The small subunit of acetolactate synthase from Lactobacillales poses a mixed chemical problem: a helix bearing both greasy and polar side chains lies beside a strand whose backbone offers hydrogen bonds. A 67-residue minibinder meets this surface with its first helix and second strand. All structures and binding effects described here are inferred by computation, not measured.

The target sequence is MLRLIQTKVVNKPGVLNRITQVILKPQYNIDTLTLTGTEDYDVSMITVGISFQNLAEAELLTKQLEKQVDVISATDITEKRFGKY

The starting binder, which is the first running best, is SNELEEIRVKKVVPVKDRSTKEKNAVVGALLRGSTALAESDGARMEPMPIYVTDEEITLDLVLIRPV

Predicted complex (target, then binder):
């Protein structure tokens, strides 16, 4: 099942690369991965689309991301669209 | 000068018959190159989508930075 997980991170050198490595390490089936800035120059955003076998895997990755240093939040946004996207 | 420049990078990597591990390594390599470029140049990053299919992985990056 496809889930979209949005991770907001502090915009410091190396943080984007480190957090994306956390996403890649479990070797899930990745459909999309998007990096973008935000209106707050100190905050960047990683949105990953993964085909999970079950919701427990998505919850596990989300909780693992929430615990990382320099991660502001991690949220499963699959049932929610970005408003103006 | 206060001009801005647009830098476009497009990469397409064939991955037919590659394992999930191999495809994730390609994604990781594309990310390492792109994040280093964006962070080192003071550029503002447009959304940088990586699309993963059974046949290819595509990066289509646009950077906007001061000249």
């Amino acid at each position: 099942m496809l889930r979209l997980i949005q991770t907001k991170v502090v915009n410091k050198p190396g943080v984007l690369n480190r957090i994306t490595q956390v996403i890649l390490k479990p070797q899930y089936n990745i459909d999309t991965l998007t990096l973008t800035g935000t209106e707050d120059y100190d905050v960047s955003m990683i949105t990953v689309g993964i085909s999970f076998q079950n919701l427990a895997e998505a919850e596990l990755l989300t909780k693992q991301l929430e615990k990382q240093v320099d991660v502001i939040s991690a949220t499963d946004i699959t049932e929610k669209r970005f408003g103006k996207y | 000068s206060n001009e801005l420049e647009e830098i476009r990078v497009k990469k397409v990597v064939p991955v037919k018959d590659r394992s999930t591990k191999e495809k994730n390594a390609v994604v990781g390599a594309l990310l390492r190159g792109s994040t280093a470029l964006a962070e080192s140049d003071g550029a503002r990053m447009e959304p940088m989508p990586i699309y993963v299919t059974d046949e290819e992985i595509t990066l289509d990056l646009v950077l906007i930075r001061p000249v």

Binder strand residue I50 shares a backbone hydrogen bond with target L33. Which better describes the I50M mutant: a stronger binder than the running best, or a weaker one?

A weaker one, by prediction. The hydrogen bond survives, so the contacts don't explain the loss. Isoleucine branches next to the backbone and may support the strand better than flexible methionine.

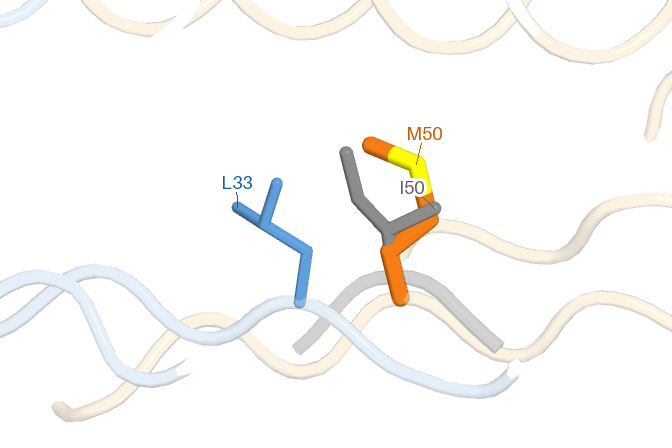
I50M beside target L33, with the old side chain gray, the new one orange and the target's residues blue. Throughout, dashed lines are the polar contacts of just the one model drawn; some don't hold up in repeat predictions, and the text doesn't count them.

Binder M48 rests against target L35 and pairs with its backbone. Is M48R an upgrade over the running best?

No, it's a large predicted downgrade. The mutant has no reliable modelled placement on the target. Arginine probably brings a charge where a nonpolar side chain is needed.

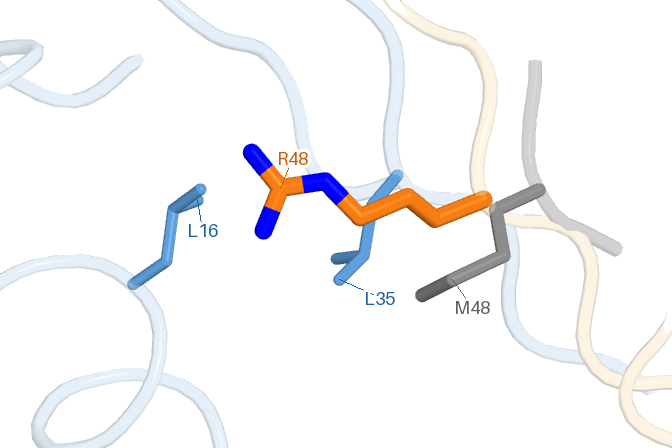
M48R with target L16 and L35.

I50H puts histidine in place of the isoleucine paired with target L33. Relative to the running best, is this mutant a tighter or a looser binder?

Much looser, the prediction says, and its position on the target is uncertain. As with methionine, losing isoleucine's strand preference may matter, and a polar ring may fit even less well.

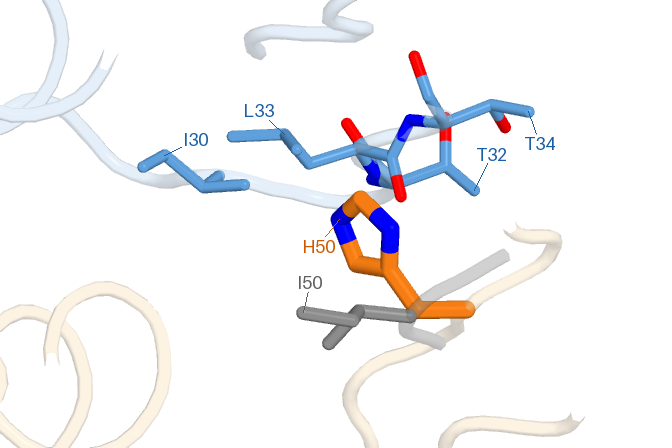
I50H laid onto the earlier design's pose, with target I30, T32, L33 and T34.

Binder helix residue L31 touches target T20, L33 and L35. Does L31V make this a better binder?

Yes, a far better one in the model, and it becomes the running best. Valine still meets target T20 and L35. Elsewhere, binder T20 gains a hydrogen bond to target N29, while binder M48 loses its packing against L35. Removing leucine's broad, forked tip may let the helix settle more comfortably.

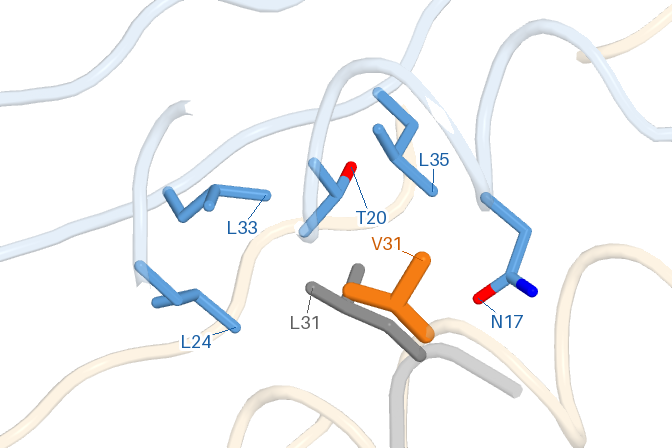
L31V among target N17, T20, L24, L33 and L35.

In the binder helix, K21 lies against target Q27. Does K21W compromise recognition of the target?

Yes, predicted recognition suffers badly. Tryptophan still touches Q27, and binder M48 regains target L35 as binder M45 loses target T36. These shifts hardly explain so large a drop, though a bulky ring may suit this polar loop less than flexible lysine does.

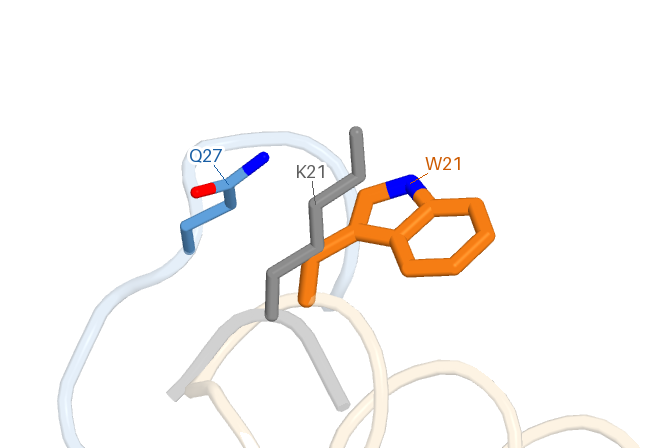
K21W next to target Q27.

Binder strand residue Y51 only grazes target D31 and T32. Is Y51K a good idea or a bad idea for binding?

Neither, really. Computed binding holds steady, and tyrosine stays. Lysine just brushes D31, so the opposite charges apparently form no useful pair.

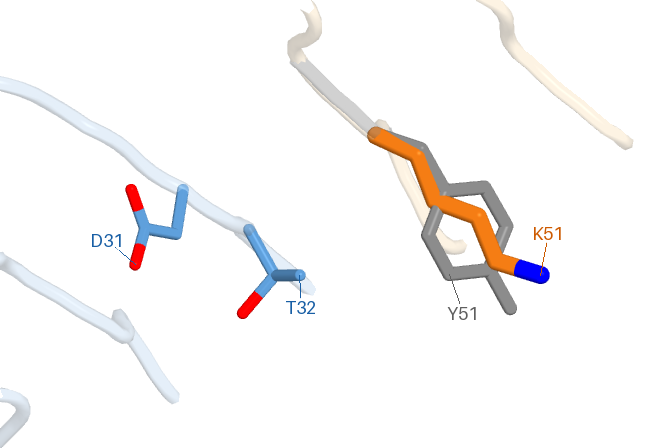
Y51K with target D31 and T32.

P47, in the binder strand, presses on target T36. Is the P47S mutant better described as stronger or weaker than the running best?

Stronger, as modelled, and the swap is carried forward. Serine only skims target L35 and T36, but the helix contacts rearrange. Binder V27 reaches target L33, binder V31 trades target L35 for L16, and binder T35 hydrogen-bonds to target N17. Binder T20 and R32 lose their packing against target Q27 and N17, respectively. Removing proline's rigid ring plausibly relaxes the strand and lets the binder reseat.

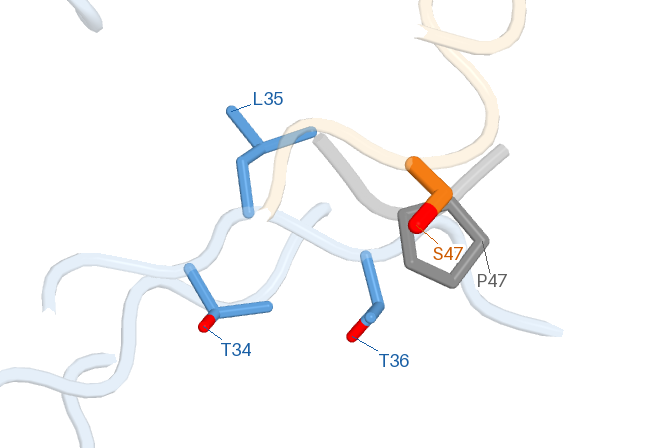
P47S alongside target T34, L35 and T36.

Binder P49 makes only glancing contact with target L33 and T34. Is P49A an upgrade for binding?

Yes, it's a predicted upgrade, and it joins the running best. Alanine touches the same residues just as lightly, while binder M48 takes over from V27 against target L33. Alanine restores the backbone NH that proline lacks, so the gain probably reflects a more regular strand.

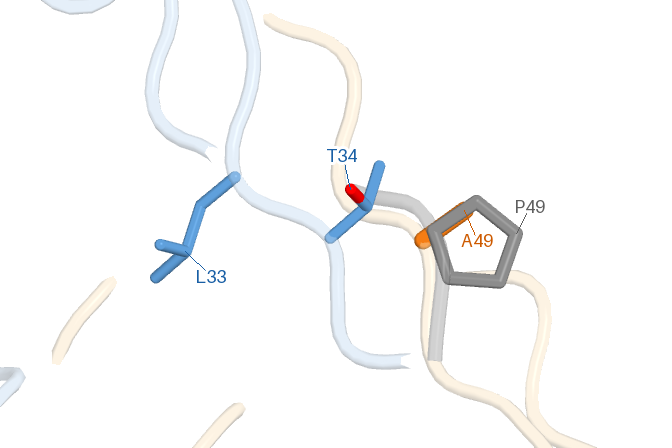
P49A opposite target L33 and T34.

Binder A49 has little contact with target L33 and T34. Does the A49Y mutant bind more tightly or more loosely than the running best?

Neither; expected affinity is about the same, so alanine remains. Tyrosine lies across target T34 and T36 without evident benefit, suggesting that the absence of proline is what counts here.

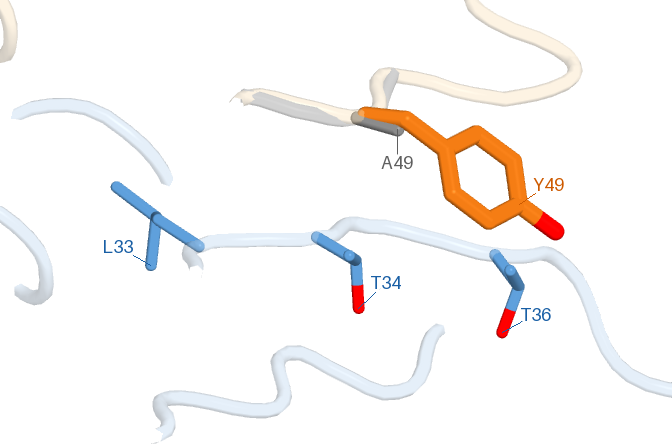
A49Y with target L33, T34 and T36.

Binder strand residue R44 leans on target Y41 and hydrogen-bonds to it. Does R44F make this a better binder?

No, it's computed to be no different, and it isn't kept. Phenylalanine scarcely reaches target N11 and Y41, and binder T35 loses its packing against target L16. The arginine's hydrogen bond seems dispensable, perhaps because water competes for it.

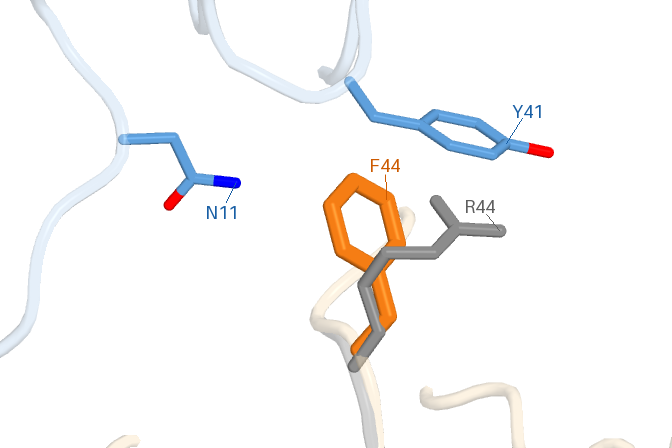
R44F near target N11 and Y41.

Binder Y51 now sits against target T32. Does Y51F compromise recognition?

No, modelled recognition is unaffected, and the running best stands. Phenylalanine keeps the T32 contact, so the tyrosine hydroxyl appears to add little.

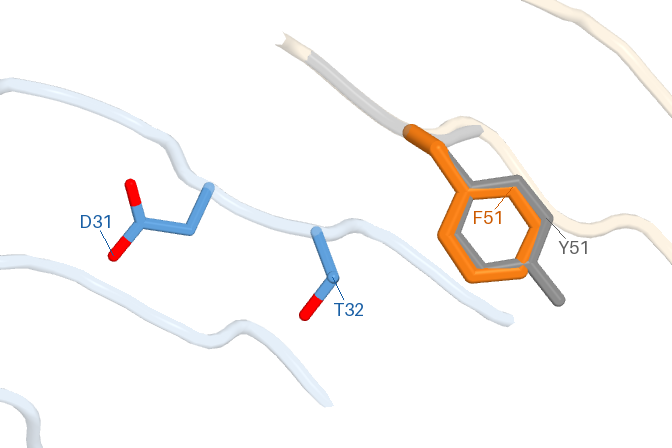
Y51F beside target D31 and T32.

Binder S47 lightly touches target L35. How about S47M: good or bad for binding?

Neither; predicted binding stays level, and serine is retained. Despite its length, methionine merely grazes target L35 and T36. This fits the idea that the earlier gain here comes from removing proline.

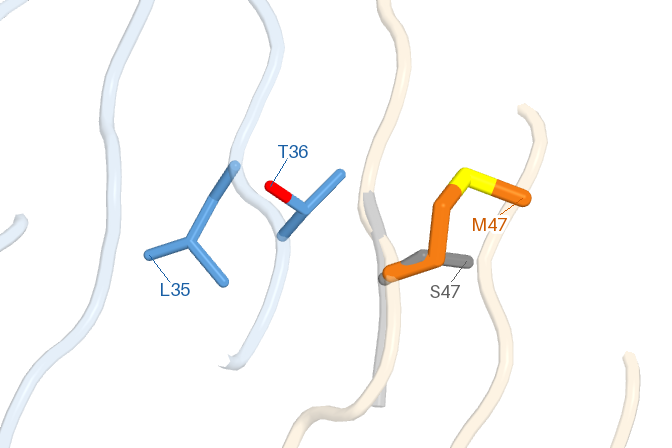
S47M with target L35 and T36.

Binder helix residue R32 just brushes target N17 and Q21. Which describes the R32E mutant: stronger than the running best, or weaker?

Neither; it is expected to bind equivalently and is set aside. Glutamate has the same faint contacts, while packing lapses between binder T35 and target L16 and between binder R44 and target Y41. Charge seems to matter little beside these neutral amides.

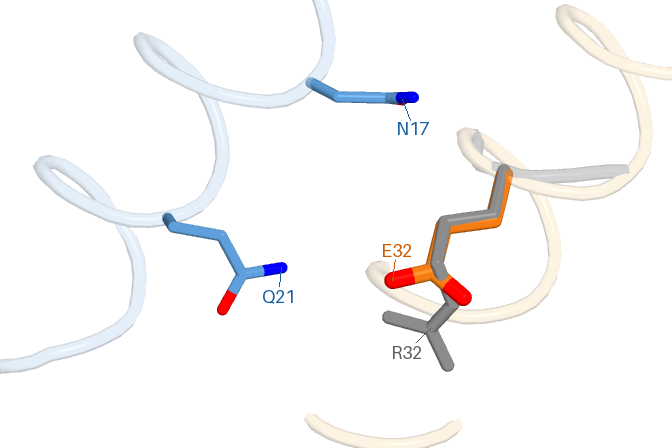
R32E facing target N17 and Q21.

Binder V31 nestles against target L16 and T20. Is V31E an upgrade over the running best?

No, it's a sideways move by prediction, and valine stays. Glutamate keeps both contacts and adds packing and a hydrogen bond with target N17. Binder T35 loses its own bond to N17 and its contact with L16, and binder M48 stops packing against target L35, so gains and losses may cancel. Since glutamate matches valine, leucine's drawback is more likely shape than length.

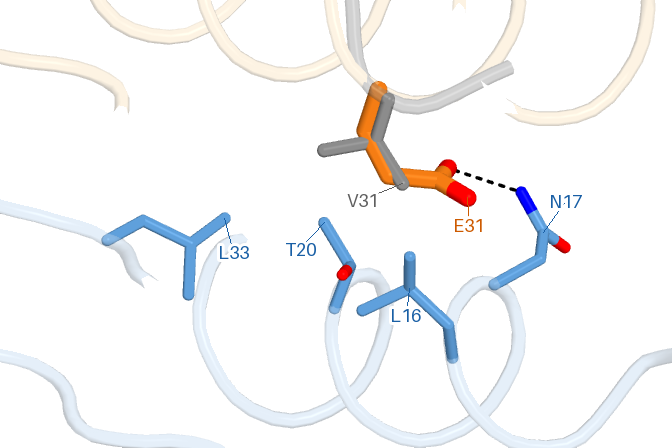
V31E among target L16, N17, T20 and L33.

Binder strand residue E46 forms a backbone hydrogen bond with target G37. Is the E46D mutant tighter or looser than the running best?

Neither; computed affinity roughly matches, and glutamate is kept. Aspartate loses that bond and makes only marginal contact with target L35, T36 and G37, so this end of the pairing may contribute little.

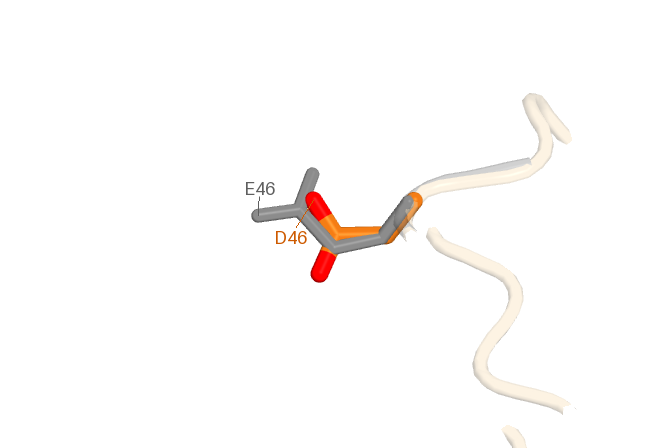
E46D, with no target residue close enough to be drawn.

Binder R32 sits at the fringe of target N17 and Q21. Does R32Q make this a better binder?

No, the model finds it much the same, and the swap is dropped. Glutamine skims only N17, and binder T35 loses its packing against target L16. Positive, negative and neutral side chains all fare alike, as befits a peripheral position.

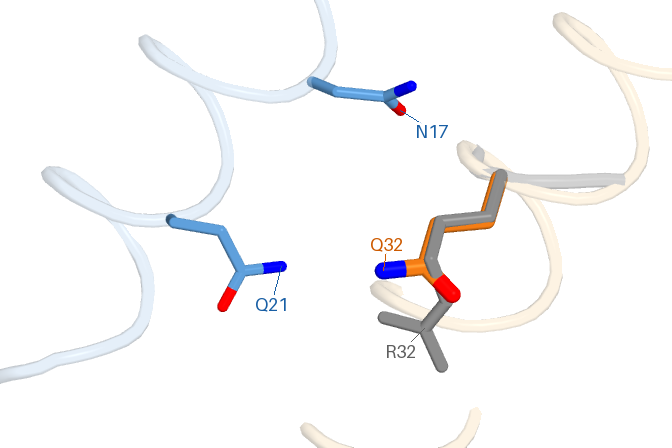
R32Q with target N17 and Q21.

The best design overall is L31V+P47S+P49A, with a confidently modelled interface and far better predicted binding than the start. Its sequence is SNELEEIRVKKVVPVKDRSTKEKNAVVGALVRGSTALAESDGARMESMAIYVTDEEITLDLVLIRPV

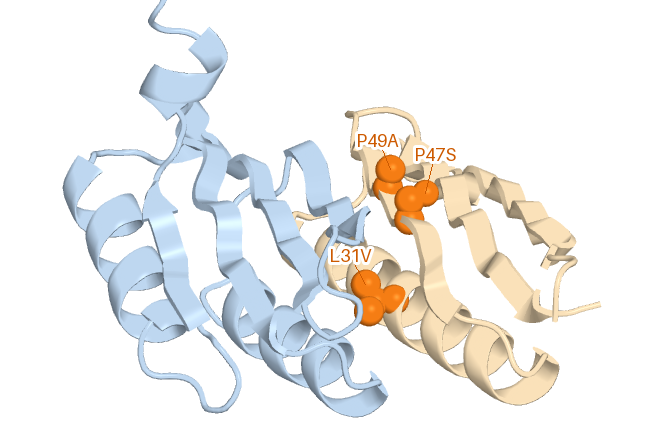
The final complex, with the target pale blue, the binder pale orange and the side chains of L31V+P47S+P49A as orange spheres.

The predictions favor a binder that pairs its strand with the target's, through backbone bonds from binder M48, I50 and V52 to target L35, L33 and D31. They favor nonpolar methionine at 48, against target L16, L33 and L35, and branched isoleucine at 50. At 47 and 49, small and large side chains both serve once proline is gone.

On the binder helix, they favor valine or glutamate over leucine at 31, facing target L16 and T20, and lysine over tryptophan at 21. Binder N24 and V27 cover target L24, though no swap tests them. Binder positions 32, 44, 46 and 51 tolerate the swaps tried. The choices to avoid, by prediction, are arginine at 48, histidine or methionine at 50, tryptophan at 21, leucine at 31 and proline in the pairing strand.